The target is the flagellar protein FliT from Bacillaceae.

Target sequence: MSSIQDLLLCNGDLLQMLRKGLPEDEKREAYLADINKLLDKRNTVLMNVDFSDGSVQQQKEQLIREDAEIRKLMADQQNTIKEDIKRLKAQRQKKRQYANPYQSLAQQDGIFYDKRK

Starting nanobody, numbered sequentially along the chain: EVQLVESGGGVVQPGGSLRLSCAASGFNIFFMTLYWYRQAAGIERELIASIDDLGRTNYVDSVKGRFTISRDNSENTMYLQMNSLRAEDTGLYYCAARPGIPRFGGDTTYEYWGQGTLVTVSS

Predicted starting complex, target first:
């Protein structure tokens, strides 16, 4: 049983969800959790794929295209979420002129910032 | 077993060059984002360069124009070409690998690290 087929299935599931786009705010949390769960599965499968087998060269090309699309769709959605949070933060700050009681929400670096540092 | 192994470190004079290698075994780098970190004595490990699975690169300001990260997926190896070396470049250089697509809301929980290769820039 080849783990490259498992990887193709994971990519298919990811793309099916991502191509539908971000759902409405009340459904968004479950959607993000489901995407992250599929990514965790994909990352586990990746560790077991043997790309040295020459018979999988055509699947490599498909996987490259799928990887690029997944990255693009996620980046676009991540930017949308980041912009939505900025708008909500700005609205809440205009209603308060002292301390920011939502400081923990405004400091969620791990959710919406570049993590390469 | 999964390993990243750095090589190419050594002693070099200021203005000199070194080429570091990071060879992966037990997994394929094809869909990984790859990183070089360095650690000088007494300070925290710092990210200095990265290259994603699409070949896009990033560098910290202190190494831009002097260091070049690259990858060779057919050799399962990443490289760091270091030119115009300075005394402050002295340190342990580590490679790291993570899946190329980060999770929403956080860093991936999967990362692999090498053991480091020492670079000493001294006159």
């Amino acid at each position: 049983m080849s783990s490259i087929q498992d990887l193709l299935l994971c990519n298919g599931d990811l793309l099916q969800m991502l191509r539908k786009g971000l759902p409405e705010d009340e459904k968004r949390e479950a959607y993000l959790a489901d995407i992250n769960k599929l990514l965790d599965k994909r990352n586990t499968v990746l560790m077991n794929v043997d790309f040295s087998d020459g018979s999988v060269q055509q699947q490599k090309e498909q996987l490259i295209r799928e990887d690029a699309e997944i990255r693009k769709l996620m980046a676009d959605q991540q930017n949308t979420i980041k912009e939505d949070i900025k708008r909500l933060k700005a609205q809440r700050q205009k209603k308060r002129q002292y301390a920011n009681p939502y400081q923990s929400l405004a400091q969620q670096d791990g959710i919406f910032y570049d993590k390469r540092k | 077993e999964v390993q990243l192994v750095e090589s190419g470190g050594g002693v070099v004079q200021p203005g000199g060059s070194l080429r570091l290698s990071c060879a992966a075994s037990g997994f394929n780098i094809f869909f990984m984002t790859l990183y070089w970190y360095r650690q000088a004595a007494g300070i925290e490990r710092e990210l200095i360069a990265s290259i994603d699975d699409l070949g896009r690169t990033n560098y910290v300001d202190s190494v831009k124009g002097r260091f070049t990260i690259s990858r060779d997926n057919s050799e399962n190896t990443m490289y760091l070409q270091m030119n115009s070396l300075r005394a402050e470049d002295t340190g342990l250089y580590y490679c790291a690998a993570r899946p190329g697509i980060p999770r929403f809301g956080g860093d991936t929980t999967y990362e692999y690290w090498g053991q480091g290769t020492l670079v000493t820039v001294s006159s």

All structures and effects on binding here come from a model's assessment of the interface and are computed, not measured.

The first mutant carries Y35F in the binder's CDR1, where Tyr35 has no steady contact with FliT. Binding is evaluated against the starting design, which serves as the reference, and the edit is predicted to neither help nor hurt. Phe35 also stays out of contact, so the hydroxyl seems to matter little to the interface. The edit is not kept.

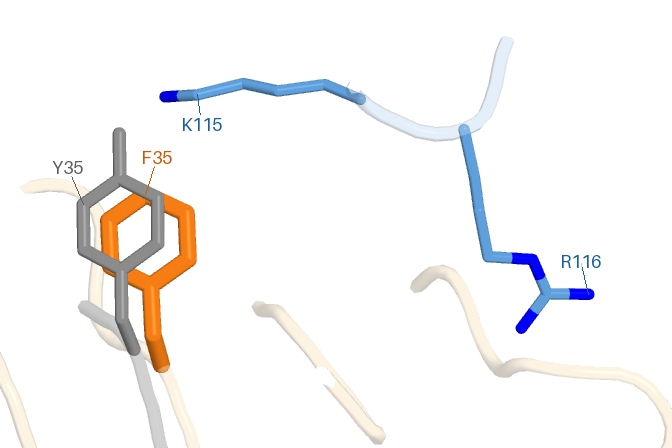
Y35F with target Lys115 and Arg116, showing the old side chain in gray, the new one in orange and target residues in blue. Throughout, dashed lines are the polar contacts of just the one model drawn; the description keeps to bonds found in a majority of the models.

Y110S replaces a CDR3 tyrosine that only grazes target Asn43. For this edit, the model expects binding to hold. Ser110 makes no lasting contact, which suggests that the ring contributes little in this design. The reference stays as it is.

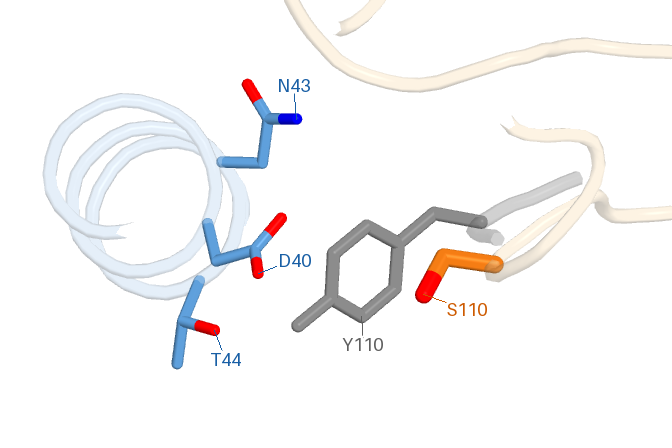
Y110S with target Asp40, Asn43 and Thr44.

F104N changes a CDR3 phenylalanine that rests against target Leu32, Ile35, Met74, Gln77 and Gln78, while its backbone hydrogen bonds to target Asn36. What F104N does to predicted binding is weaken it greatly. The model can no longer place the binder with confidence. A small, polar amide probably cannot replace an aromatic ring on this largely hydrophobic helical surface, and Phe104 stays.

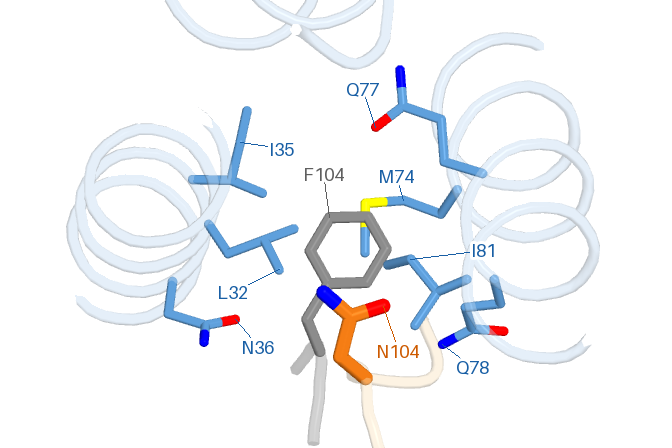
F104N with target Leu32, Ile35, Asn36, Met74, Gln77, Gln78 and Ile81.

F104S puts serine in place of the same ring, the one lying on target Leu32, Ile35 and Met74. Against the reference, this mutant is predicted to bind far more weakly, and again no reliable pose emerges. Serine and asparagine both give up bulk and nonpolar surface, so burial of the phenylalanine likely anchors CDR3. The edit is dropped.

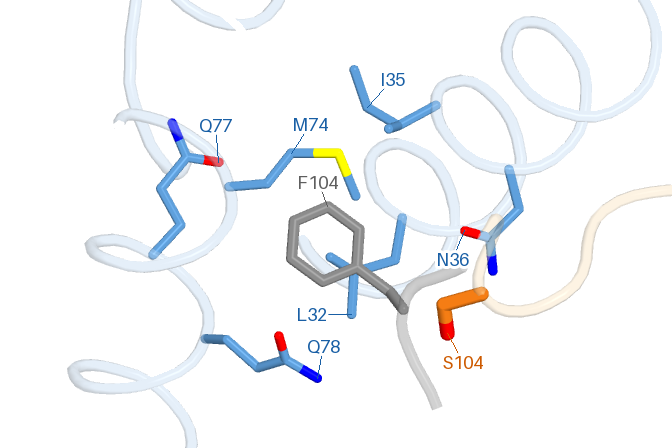
F104S laid onto the earlier design's pose, with target Leu32, Ile35, Asn36, Met74, Gln77 and Gln78.

T33D alters a CDR1 threonine that just brushes target Arg71. For the T33D mutant, binding to the target is predicted to improve. Asp33 forms a salt bridge with that arginine, and the likely benefit is that a marginal, neutral contact becomes a pairing of opposite charges. This mutant becomes the reference.

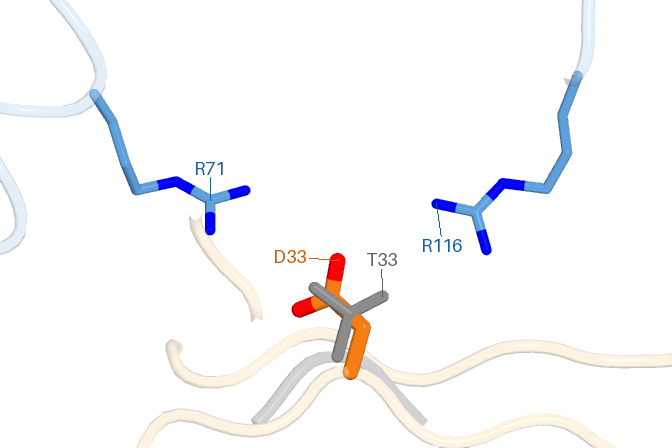
T33D with target Arg71 and Arg116.

G105V adds a branched side chain in CDR3, where Gly105 lightly touches target Ile111 and Phe112. With G105V, computed binding comes out weaker than for the reference. The pose shifts, leaving Val105 in faint contact with target Asn36. Binder Ile101 gains packing on target Arg42, but hydrogen bonds are lost from binder Asn28 to the backbone of target Val49 and from binder Tyr110 to target Thr44. The loop may need glycine's small size or flexibility right beside Phe104, and Gly105 is retained.

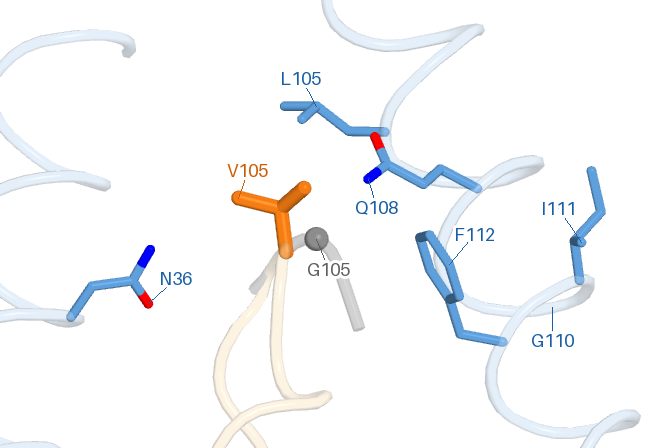
G105V with target Asn36, Leu105, Gln108, Gly110, Ile111 and Phe112.

D107N removes the charge from a CDR3 aspartate that only just reaches target Lys115. When binding is evaluated, the edit makes no appreciable difference to the prediction. Asn107 has no steady partner, and binder Asn28 loses its hydrogen bond to the backbone of target Val49. Neither that bond nor the charge appears to count for much. The reference is unchanged.

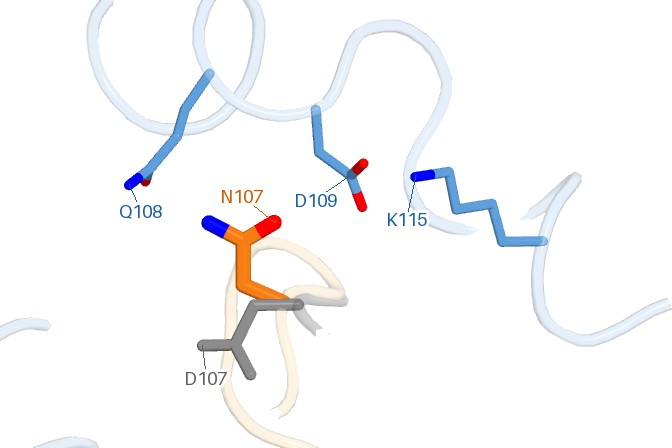
D107N with target Gln108, Asp109 and Lys115.

R56Y replaces a CDR2 arginine whose positive charge lies close to that of target Arg71. The model expects binding to stay level. Tyr56 does not engage FliT, and the pose shifts. Removing a like charge might ordinarily help, but the repulsion here may be mild, or its relief may be offset by the movement. The edit is not carried forward.

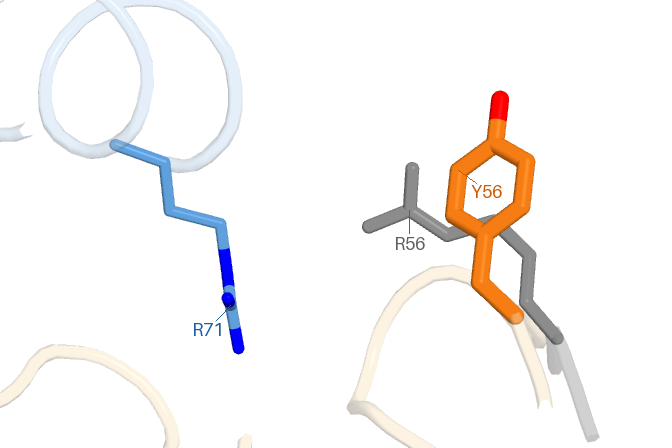
R56Y with target Arg71.

G106P introduces proline at a CDR3 glycine that shares a backbone-to-backbone hydrogen bond with target Phe112. What this does to modelled binding is leave it about as it is. Pro106 has no stable contact and the pose moves. Binder Asn28 loses its bond to target Val49, and binder Tyr110 lets go of target Asn43 and Thr44. These contacts seem dispensable, but the edit brings no gain and is set aside.

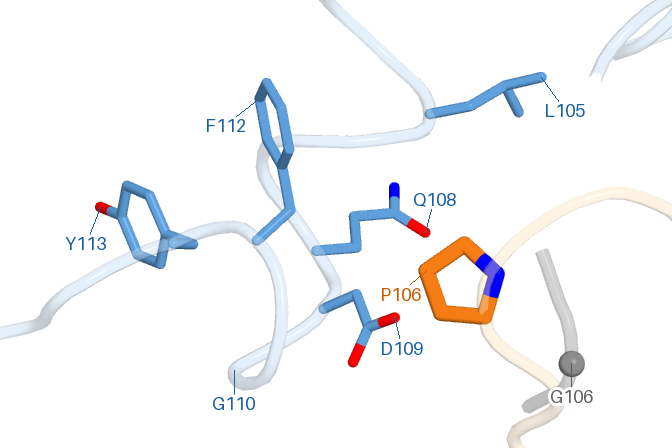
G106P with target Leu105, Gln108, Asp109, Gly110, Phe112 and Tyr113.

F31L changes a CDR1 phenylalanine that sits against target Leu46, Phe51, Leu63, Ile64 and Asp67. Compared with the reference, predicted binding is stronger. Leu31 keeps all of those partners except Phe51. Elsewhere, binder Ile101 gains packing on target Arg42, while binder Asn28 loses its bond to target Val49. Leucine is still hydrophobic but smaller, which may let the binder settle more comfortably on the helices. The reference now carries T33D and F31L.

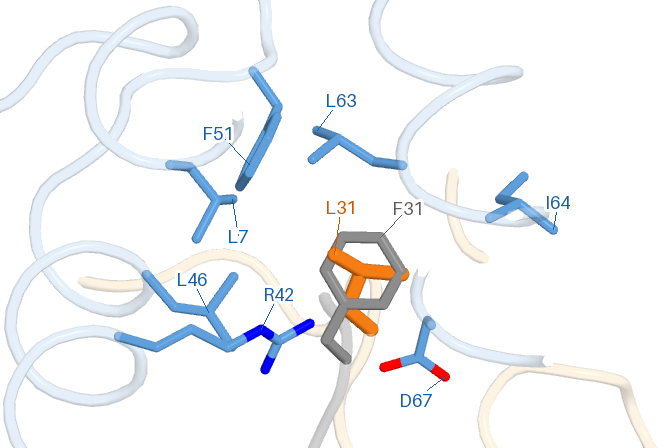
F31L with target Leu7, Arg42, Leu46, Phe51, Leu63, Ile64 and Asp67.

R103P replaces a CDR3 arginine that leans on target Asn36 and forms a salt bridge with target Asp40. For this mutant, binding is expected to persist essentially unchanged. Pro103 keeps the contact with Asn36 but cannot make the salt bridge. Either the charge pair is worth little or a stiffer loop makes up for it. Arg103 remains in the reference.

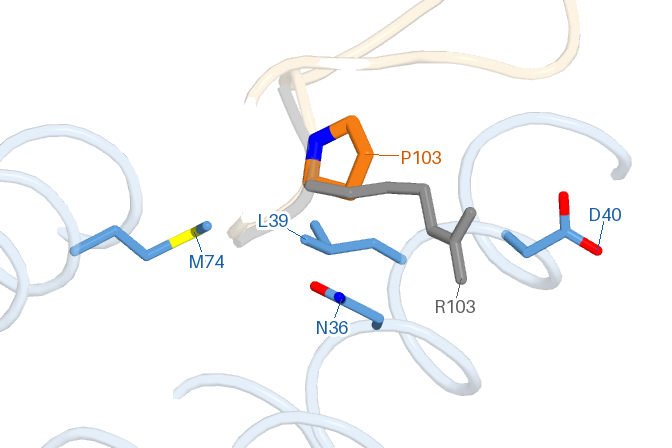
R103P with target Asn36, Leu39, Asp40 and Met74.

M32Q swaps a CDR1 methionine, packed against target Met47, for a polar residue of similar length. With M32Q, binding comes out stronger in the prediction than for the reference. Gln32 itself only skims target Leu46 and Met47, and the gains lie elsewhere. Binder Asp52 forms a salt bridge with target Arg71, and binder Thr109 hydrogen bonds to target Asp40 and Asn43. Meanwhile, binder Leu31 loses target Leu63, and binder Tyr110 loses its bond to target Thr44. The benefit is probably indirect, through adjustment of the neighbouring loops. M32Q joins T33D and F31L in the reference.

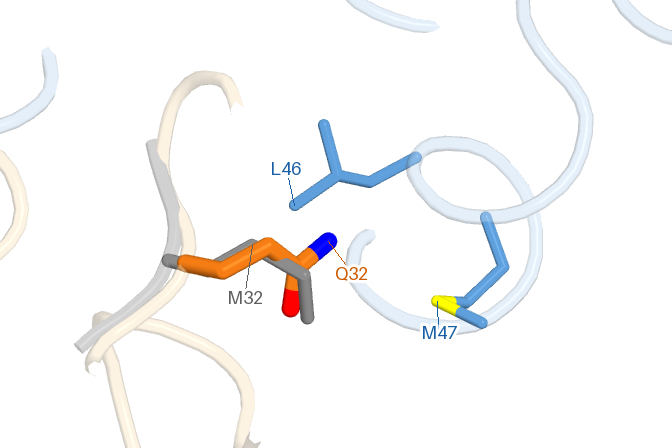
M32Q with target Leu46 and Met47.

D53S edits a CDR2 aspartate that has no steady target contact in the current reference. On evaluation, it neither helps nor hurts predicted binding. Ser53 hydrogen bonds to target Asp67 and Arg71, but binder Asp52 loses its salt bridge to that arginine. Packing is also lost between binder Arg103 and target Asp40, and between binder Thr109 and target Asn43. Gains and losses plausibly cancel, and the edit is not adopted.

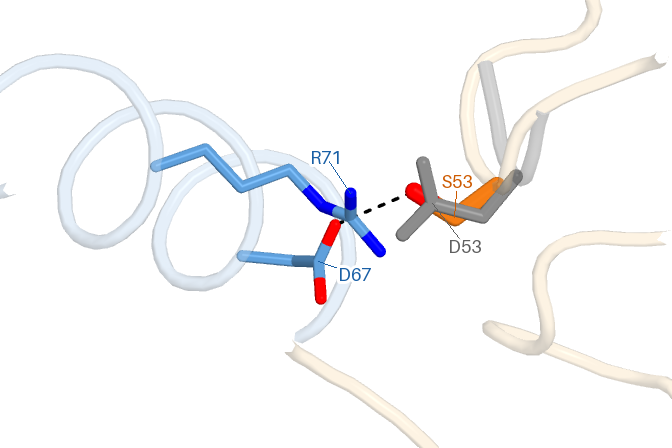
D53S with target Asp67 and Arg71.

D107G removes the side chain of binder Asp107, which now makes no consistent contact with FliT. For D107G, the model expects binding to hold. Gly107 is likewise unengaged, and binder Arg103 stops packing against target Asp40. Taken with D107N, this suggests that the interface does not depend on an acid at this position. The reference stands.

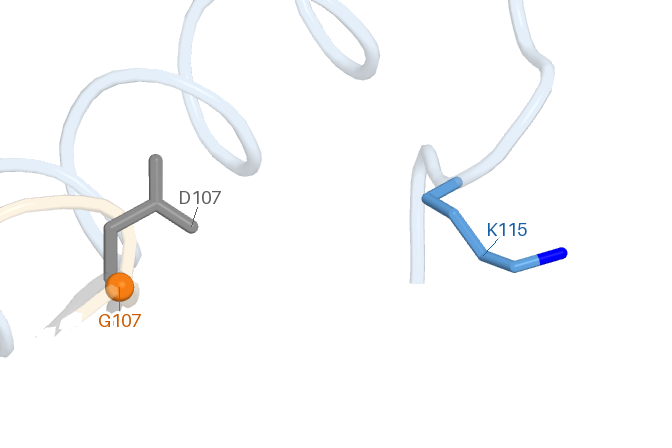
D107G with target Lys115.

P99V replaces a CDR3 proline that lies against target Asn43. Its computed effect is to leave binding much as it is. The pose shifts, Val99 meets target Met47 instead, and binder Leu31 regains target Leu63. Target Arg71 loses both its salt bridge with binder Asp52 and its closeness to the like charge of binder Arg56, while binder Arg103 loses packing on target Asp40. This looks like an even trade, and Pro99 is kept.

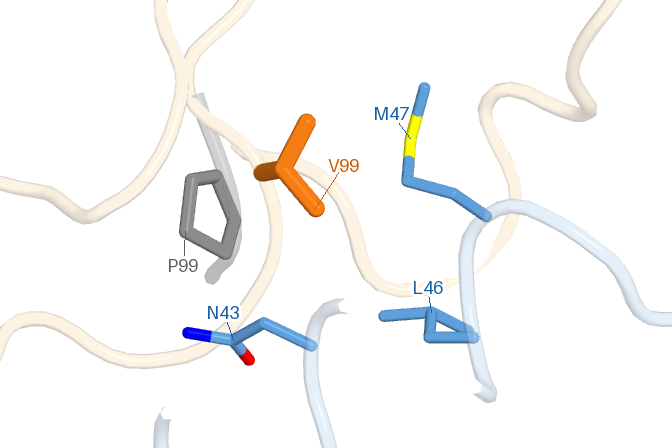
P99V with target Asn43, Leu46 and Met47.

G106Y places an aromatic ring at binder Gly106, which has no steady target partner in this reference. Set against the reference, the mutant is predicted to be weaker. Tyr106 finds no partner either, and the pose shifts. Binder Pro99 moves from target Asn43 to Met47, binder Asp52 loses its salt bridge to target Arg71, and binder Arg56 moves away from that arginine. P99V shows similar changes at no predicted cost, so the contacts do not fully explain the result. Since proline is tolerated at position 106 in an earlier reference, tyrosine's bulk may matter more than the loss of glycine. The edit is discarded.

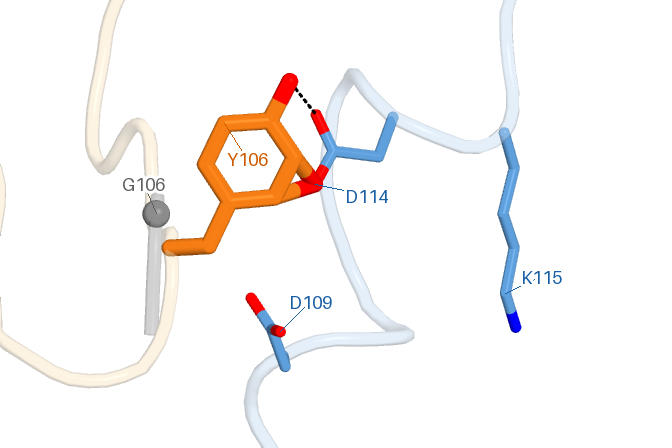
G106Y with target Asp109, Asp114 and Lys115.

F30M changes a CDR1 phenylalanine nestled among target Phe51, Lys60, Leu63 and Ile64. For the F30M mutant, binding is predicted to deteriorate. Met30 keeps the other partners but no longer reaches Leu63. Binder Pro99 gains target Met47 and binder Arg56 moves off target Arg71, but binder Asp52 loses its salt bridge and binder Thr109 its hydrogen bond to target Asp40. A flexible methionine probably fills this patch less well than a broad, rigid ring. Phe30 stays.

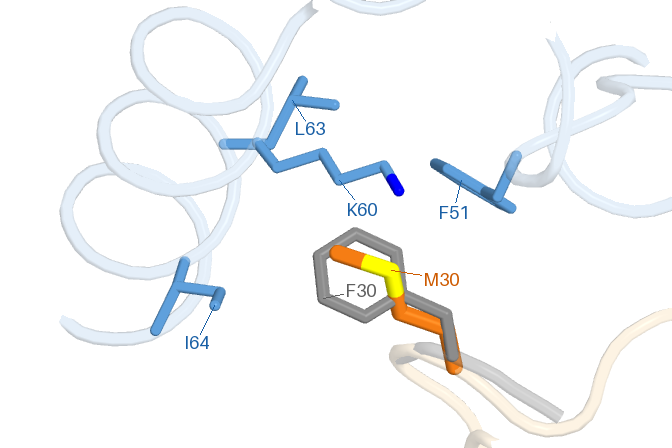
F30M with target Phe51, Lys60, Leu63 and Ile64.

D53H puts histidine in place of binder Asp53, still without a steady target contact in CDR2. With D53H, modelled binding comes out weaker than for the reference. His53 hydrogen bonds to target Asp67 and Arg71 and also presses against the arginine. Binder Asp52 loses its salt bridge, binder Arg56 is no longer near target Arg71, and binder Arg103 loses packing on target Asp40. Serine bonds to the same residues and also displaces the salt bridge without a predicted penalty, so the larger ring may be crowding the site. The edit is not kept.

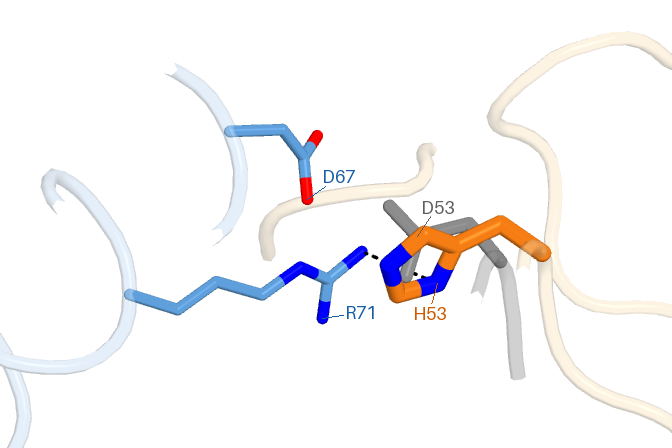
D53H with target Asp67 and Arg71.

The best design overall carries F31L, M32Q and T33D. It is predicted to bind far better than the starting nanobody, and its interface is modelled with confidence.

Final sequence: EVQLVESGGGVVQPGGSLRLSCAASGFNIFLQDLYWYRQAAGIERELIASIDDLGRTNYVDSVKGRFTISRDNSENTMYLQMNSLRAEDTGLYYCAARPGIPRFGGDTTYEYWGQGTLVTVSS

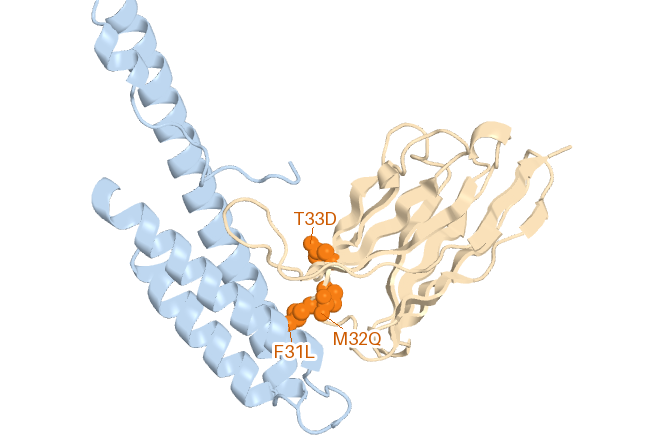
The whole final complex, with the target in pale blue, the binder in pale orange and the side chains changed by F31L, M32Q and T33D as orange spheres.

The predictions favor a binder that covers the hydrophobic patches on FliT's helices and offers negative charge to target Arg71. In CDR3, they favor a large nonpolar side chain at position 104, where phenylalanine lies on target Leu32, Ile35 and Met74. Binder Ile101 packs nearby on target Leu39, Ile70 and Met74, although no mutant tests it. In CDR1, they favor phenylalanine over methionine at position 30 and leucine over phenylalanine at 31, together facing target Leu46, Phe51, Leu63 and Ile64.

Among the polar positions, the predictions favor aspartate at binder position 33 to pair with target Arg71. They also favor glutamine at 32, which seems to help binder Asp52 reach the same arginine and binder Thr109 reach target Asp40 and Asn43. Binder positions 35, 56, 99, 103, 107 and 110 accept the edits tried without predicted gain. The changes to avoid are above all small polar residues at binder position 104, followed by methionine at 30, histidine at 53, valine at 105 and tyrosine at 106.